Variants of a minibinder against an MmcQ/YjbR family protein

The starting design is a 91-residue minibinder that sets its third and fourth helices, and the loop between them, against an MmcQ/YjbR family DNA-binding protein from Actinomycetota.

Target: MTGDEVFDTIAHEMTALDGVSRNHRGSLIVSGSSSGAVRAMTSGGQVVVKLDPMRTAALVDAGVGTHYKGQKNAWLQLPADLDFDHVRGLILEALTA

Starting design: SALEEVKKFIERIESGEIREVKSLSEEDKELILRLAKEYLHDDRYNIVKYILETGPPDAKHALLAIAQRIERNIKRRLAREGGEGEEEEDD

The two are predicted to dock like this:
């Protein structure tokens, strides 16, 4: 499955939950968080998740993913070959962060 | 107390005692659901229910994030109830 297909499958499941929705670009948001900020999305066919910045840095150091657009912030870009269940766990972490 | 309960739960996750959601006891699940219902908005409570019911692999860090948010909300409520306002009023 591609990163877009993996994301779409997971996002479909997550939007069944009250308070979780997708914006006009298809990104995942949680209502009741500040301004409906994006928590997870795709970019260039890859899943990108917003975590605590220290958590993102640790995952980059462990080789799980890379800094999104090379920026050392909360955004973690996931490789296309990351296991589906691992991607789902990271999206769930982003939704709960 | 609820604060003591959630702090211990966080320590168990951080220490590696709790390695995955599927290994949680029914008592642990009941505890976290009770705390989530009382201290989280409904949108996050629904995510907690999903995580506990389905037991997805690699959701340990989502559970940690949930517990840390519960802890912050407990501390915030206690600060409103327990004395911060009294000190401000006296001085």
């Amino acid at each position: 499955m591609t990163g877009d297909e993996v994301f779409d499958t997971i996002a479909h499941e997550m939007t069944a939950l009250d308070g979780v929705s997708r914006n006009h670009r298809g990104s995942l948001i949680v209502s009741g968080s500040s301004s409906g900020a994006v928590r997870a999305m795709t970019s260039g066919g890859q899943v990108v998740v917003k975590l605590d910045p220290m958590r993102t840095a640790a995952l980059v150091d462990a080789g799980v993913g890379t800094h999104y657009k090379g920026q050392k912030n909360a955004w973690l870009q996931l490789p296309a070959d990351l296991d589906f269940d691992h991607v789902r766990g990271l999206i769930l972490e982003a939704l709960t962060a | 107390s609820a604060l003591e309960e959630v702090k211990k739960f966080i320590e168990r996750i951080e220490s590696g005692e709790i390695r995955e959601v599927k290994s949680l006891s029914e008592e642990d699940k009941e505890l976290i659901l009770r705390l989530a219902k009382e201290y989280l908005h409904d949108d996050r409570y629904n995510i907690v229910k999903y995580i506990l019911e389905t037991g997805p692999p690699d959701a340990k860090h989502a559970l940690l994030a949930i517990a840390q948010r519960i802890e912050r909300n407990i501390k915030r409520r206690l600060a409103r109830e327990g004395g911060e306002g009294e000190e401000e009023e006296d001085d």

On binder helix 3, Asp43 and Ile47 meet target Gly19 and Val20. The binder's Tyr50 lies among target Met14, Leu17 and Leu92 and hydrogen-bonds to target Glu13, while its neighbour Ile51 also rests on Leu92. The binder loop, from Pro56 to Asp58, runs past target Leu92, Asp85 and His86. On binder helix 4, His61 meets target Arg55 and Glu93; Ala62, Ala65 and Ile66 gather around target Thr96; and Arg69 hydrogen-bonds to the backbone of target Ala97.

All structures and outcomes here come from computation, not from measurement. Each trial makes a change to the binder in the parent sequence, meaning the best design up to that point.

1. p.Ile47Phe, in helix 3, is predicted to impair binding. Isoleucine sits against target Val20, whereas the phenylalanine variant cannot be placed on the target with confidence. The rigid ring may be too bulky for this spot, and the parent sequence keeps Ile47.

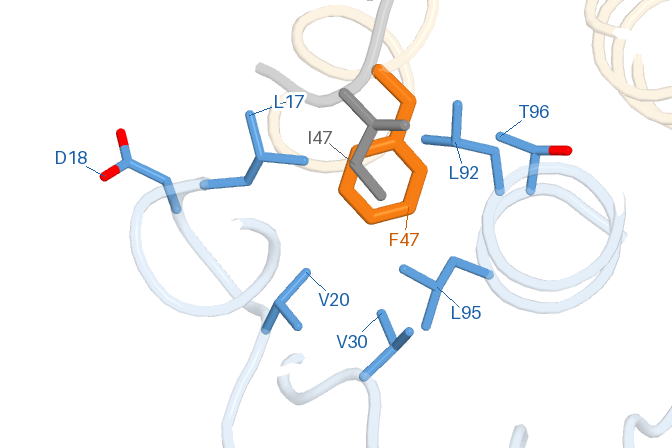
The site of p.Ile47Phe, with the old side chain in gray, the new one in orange and target residues, including Val20, Leu95 and Thr96, in blue. Throughout, dashed lines are the polar contacts of just the one model drawn; the description keeps to bonds found in a majority of the models.

2. p.Pro57Ala, in the loop, leaves predicted affinity about the same. Alanine only grazes target Asp85, on which proline rests, while binder Ile47 gains contact with target Leu95 and Thr96. The proline ring seems dispensable, but the change is not carried forward.

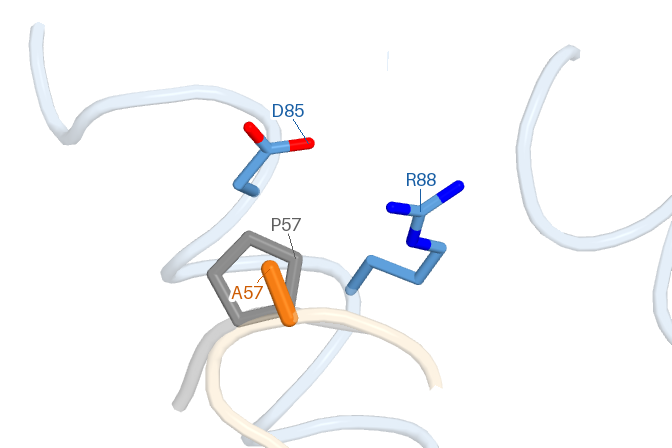
The change p.Pro57Ala beside target Asp85 and Arg88.

3. With p.Pro56Arg, also in the loop, the prediction is essentially level. Arginine trades proline's contact with target Leu92 for one with target Arg88, bringing like charges together. Binder Pro57 and Asp58 lose their contacts, while Ile47 reaches target Thr96. These shifts may offset one another or simply matter little, and Pro56 stays.

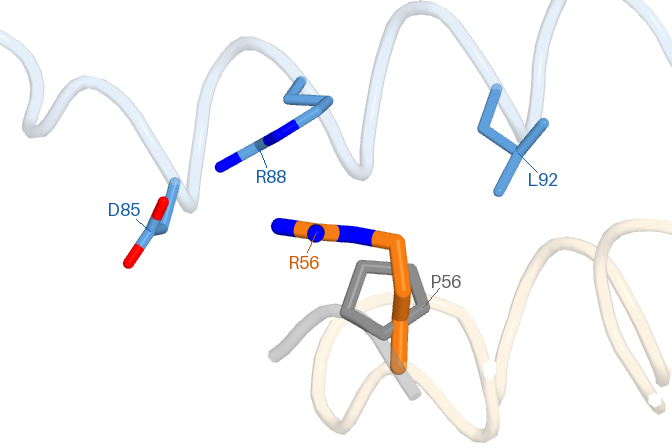
Target Asp85, Arg88 and Leu92 around p.Pro56Arg.

4. p.Ile47Leu makes no appreciable difference to the modelled interface's standing. Leucine keeps the contact with target Val20 and extends to target Leu95 and Thr96. Set beside the phenylalanine result, this suggests that the site suits an aliphatic side chain of about isoleucine's size. The parent sequence is unchanged.

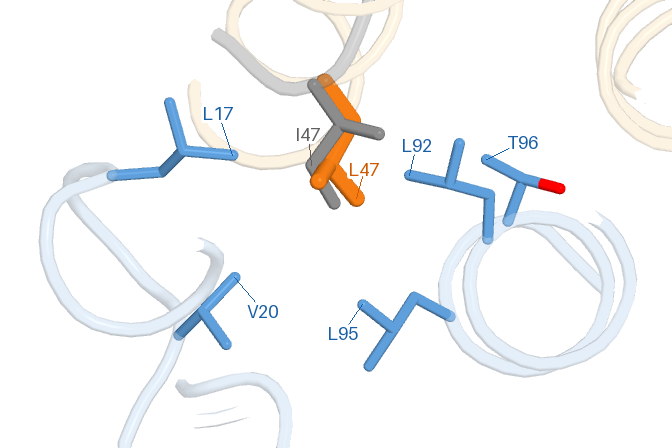
The change p.Ile47Leu with target Val20, Leu95 and Thr96.

5. Predicted affinity holds steady with p.Pro56Lys. Like arginine, lysine leaves target Leu92 to lie against the positively charged target Arg88. Elsewhere in the binder, His41 and Ile47 gain contacts as Pro57 and Ala65 lose theirs. A flexible basic side chain appears tolerated here, but it is not adopted.

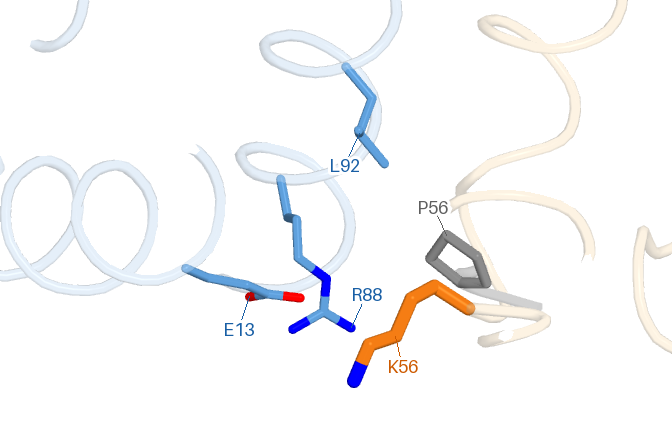
A view of p.Pro56Lys with target Glu13, Arg88 and Leu92.

6. p.Asn46Ser, in helix 3, comes out roughly even in the prediction. Asparagine and serine both merely brush target Leu17 and Asp18, so exchanging these polar side chains at the rim probably disturbs little. Asn46 remains.

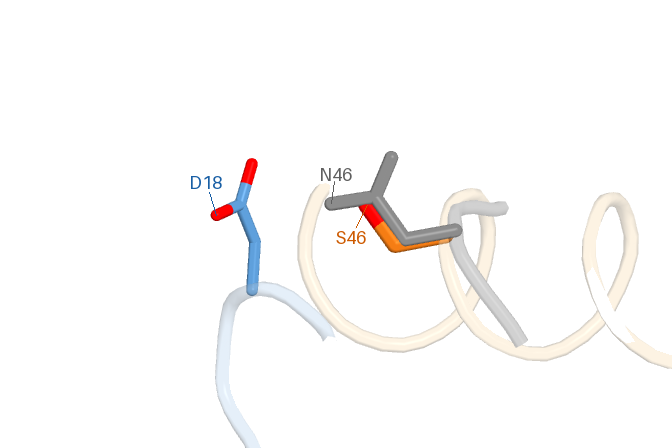
The change p.Asn46Ser next to target Asp18.

7. With p.Arg44Gly, in helix 3, predicted affinity falls. Arginine makes only glancing contact with target Ser33, Leu95, Thr96 and Ala97, yet the glycine variant has no reliable bound arrangement. The contacts do not explain this; glycine's flexibility may weaken the helix. The parent sequence retains Arg44.

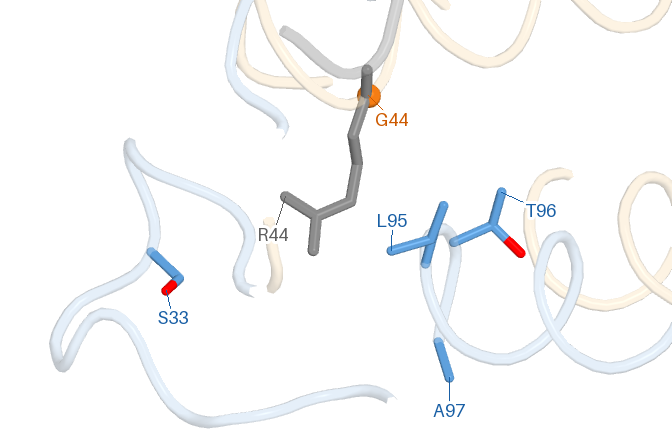
Target Ser33, Leu95, Thr96 and Ala97 near p.Arg44Gly.

8. With p.His61Tyr, in helix 4, the modelled interface improves. Tyrosine lies against target Arg55 and Glu93 as histidine does, although the hydrogen bond to Arg55 is gone. Its larger ring may cover the aliphatic stems of these charged residues better. Tyr61 enters the parent sequence.

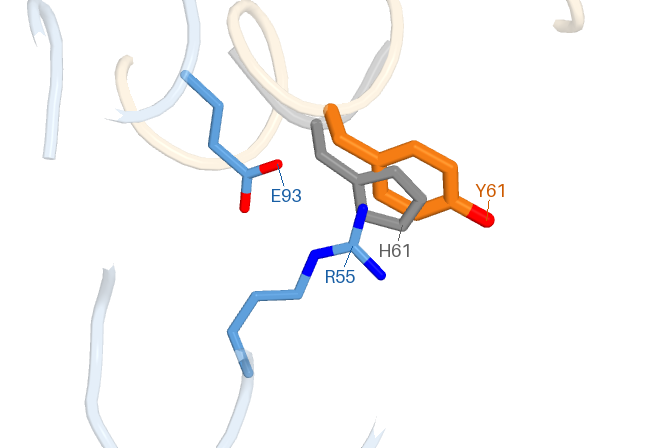
The change p.His61Tyr with target Arg55 and Glu93.

9. p.Ile66Lys, in helix 4, comes out far behind in the prediction. Isoleucine rests on target Thr96, and with lysine the binder's placement becomes uncertain. A long, charged side chain is probably hard to accommodate where the helix approaches the target so closely. The change is dropped.

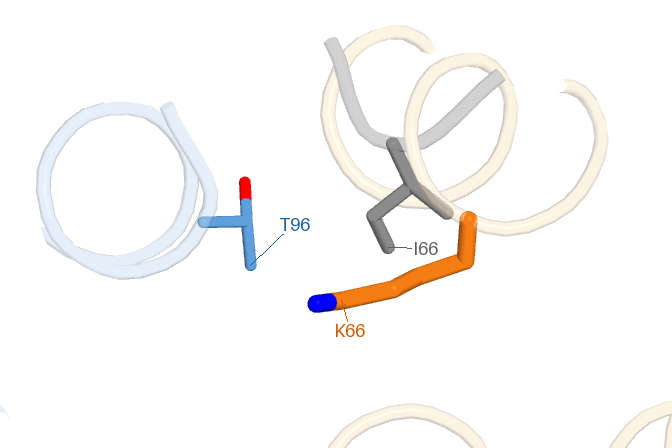
A view of p.Ile66Lys and target Thr96.

10. With p.Asp58His, in the loop, predicted affinity rises sharply. Aspartate touches target His86 but sits near the like charge of target Asp83. Histidine keeps the His86 contact and adds one with target Asp85. Binder Asp43 and Asn46 also gain hydrogen bonds to the backbone of target Gly32 and Asp18, respectively, and binder Ile47 reaches target Val30. Relief of repulsion at this acidic patch plausibly lets the whole binder settle better. His58 is carried forward.

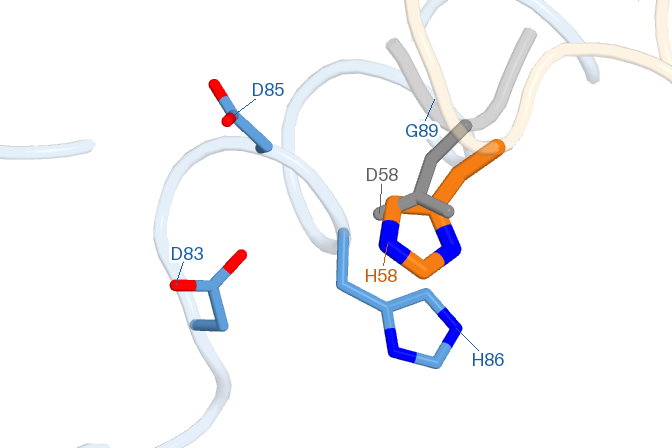
Target Asp83, Asp85, His86 and Gly89 around p.Asp58His.

11. p.Ile51Glu, in helix 3, is predicted to impair binding severely. Isoleucine makes a hydrophobic contact with target Leu92, whereas glutamate yields no trustworthy model of the complex. The likely cost is that of stripping water from a carboxylate against a nonpolar surface. Ile51 stays.

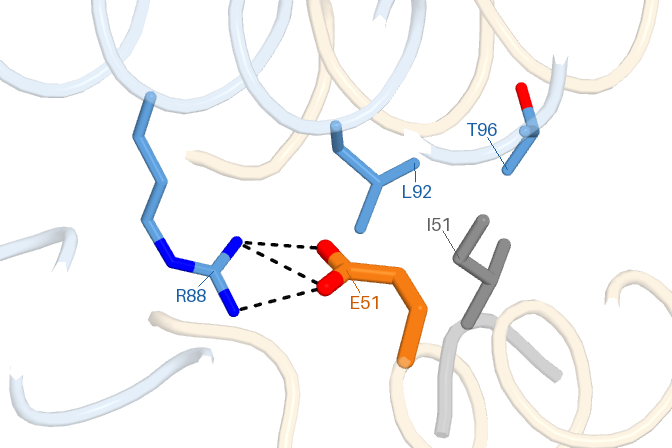
The change p.Ile51Glu with target Arg88, Leu92 and Thr96.

12. p.Tyr50Phe, in helix 3, has little effect on predicted affinity. The hydrogen bond to target Glu13 disappears with the hydroxyl, but the ring still lies against target Glu13, Met14, Leu17 and Leu92. The ring therefore seems to do most of the work. The parent sequence keeps tyrosine.

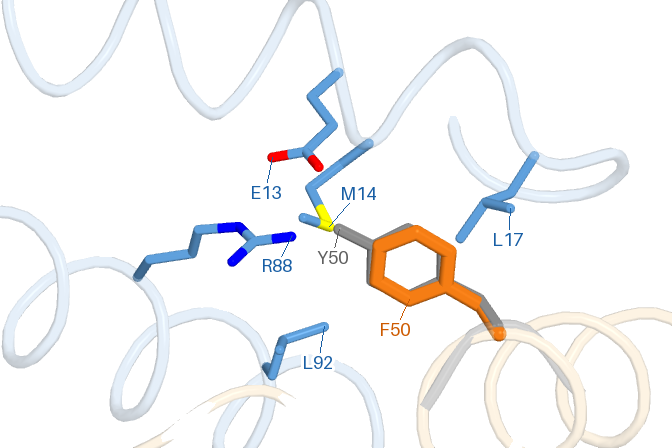
Target Glu13, Met14, Leu17 and Leu92 around p.Tyr50Phe.

13. With p.Ile51Ala, the modelled interface deteriorates greatly. Alanine scarcely reaches target Leu92, and binder Pro56 loses that contact too, while binder Asp43 switches its hydrogen bond from the backbone of target Gly32 to target Ser31. Since both alanine and glutamate fare badly, position 51 appears to need hydrophobic bulk, beyond the mere absence of charge. Isoleucine is retained.

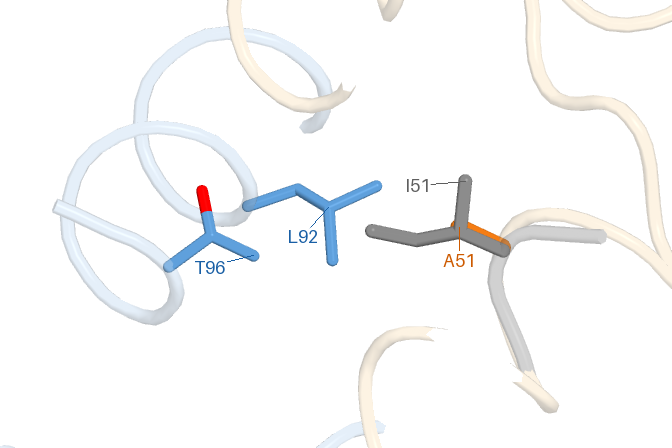
The change p.Ile51Ala beside target Leu92 and Thr96.

14. With p.Tyr50Lys, predicted affinity decreases. Lysine forms a salt bridge with target Glu13 and still touches target Leu17, but gives up target Met14 and Leu92; binder Ile47 also parts from target Val30. The charge pair apparently cannot replace the nonpolar coverage that tyrosine and phenylalanine provide. Tyr50 remains.

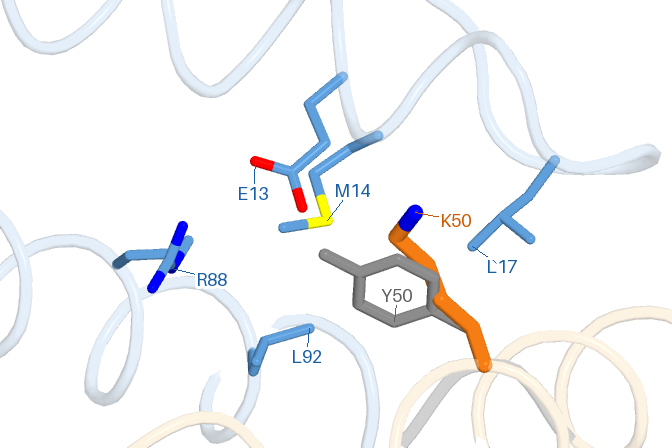
A view of p.Tyr50Lys with target Glu13, Met14, Leu17 and Leu92.

15. p.Ile66Ala comes out ahead in the prediction. Alanine preserves the contact with target Thr96. Around it, binder Arg44 gains a hydrogen bond to the backbone of target Ala97, binder Ala65 meets that same residue, and binder Ile47 exchanges target Val30 for Thr96. A small side chain may let the target's C-terminal end nestle closer, which would also fit the poor result with lysine. Ala66 joins the parent sequence.

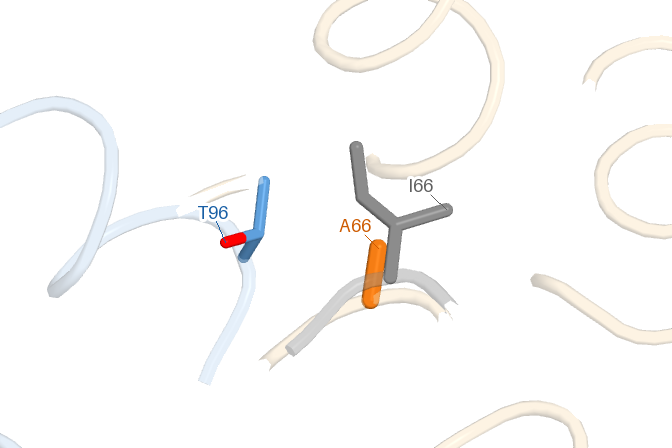
The change p.Ile66Ala next to target Thr96.

16. p.Pro56Leu leaves predicted binding much as it is. Leucine contacts target Arg88 in place of Leu92, and binder Tyr50 settles against target Glu13. A nonpolar replacement is thus as neutral as the basic ones, suggesting a permissive loop position. The change is not kept.

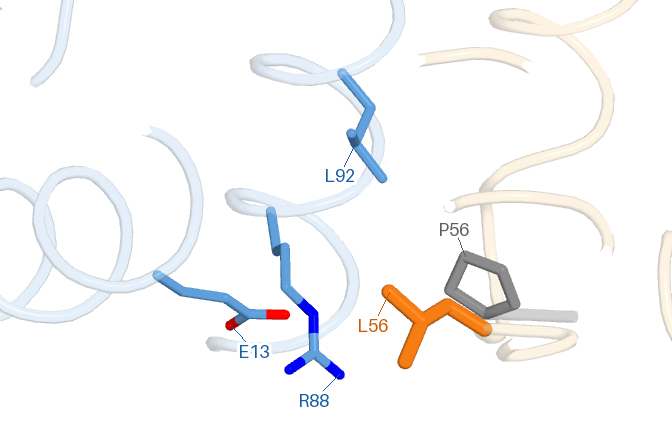
Target Glu13, Arg88 and Leu92 near p.Pro56Leu.

17. p.Asp91Glu, at the binder's C-terminus, is about level with the parent sequence in the prediction. Aspartate touches target Ser33, while the longer glutamate hydrogen-bonds to target Ser33 and Ser34 and to the backbone of Ser34 and Ser35. Binder His41 loses contact with target Gly32. Bonds made by an exposed, probably mobile tail may offer little over bonds to water, and Asp91 stays.

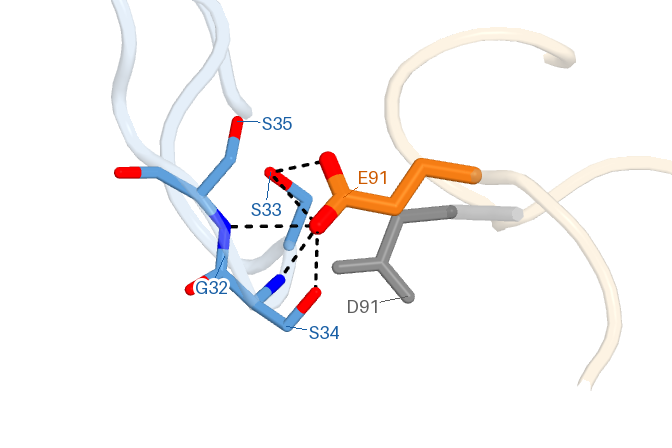
The change p.Asp91Glu with target Gly32, Ser33, Ser34 and Ser35.

The best design overall is p.Asp58His/p.His61Tyr/p.Ile66Ala. It comes out far ahead of the starting design in the prediction, and its interface is modelled with confidence.

Final design: SALEEVKKFIERIESGEIREVKSLSEEDKELILRLAKEYLHDDRYNIVKYILETGPPHAKYALLAAAQRIERNIKRRLAREGGEGEEEEDD

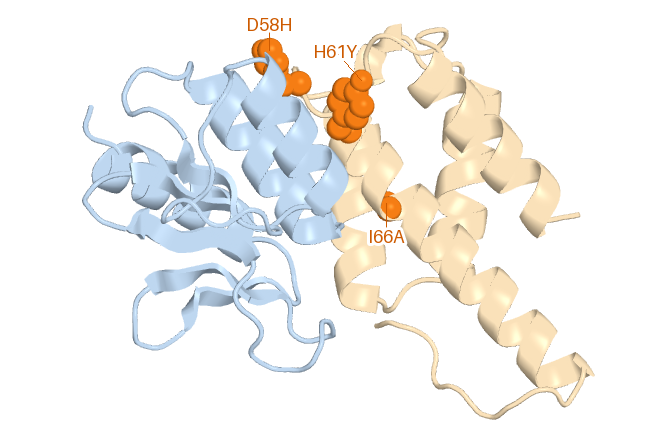
The whole final complex, with the target in pale blue, the binder in pale orange and the side chains that differ from the start as orange spheres.

Against this target, the predictions favor a hydrophobic face on binder helix 3 covering target Met14, Leu17, Val20 and Leu92. That means isoleucine or leucine at 47, an aromatic ring at 50 with or without a hydroxyl, and the bulk of isoleucine at 51. Around this core they favor histidine at binder position 58 beside the target's acidic patch, tyrosine at 61 against target Arg55, and a small residue, alanine, at 66 against target Thr96. Binder positions 46, 56, 57 and 91 accept the replacements tried without benefit, even where these add hydrogen bonds. The predictions disfavor glycine at 44, phenylalanine at 47, a shortened side chain at 51, an acidic residue at 51 or 58, and lysine at 50 or 66.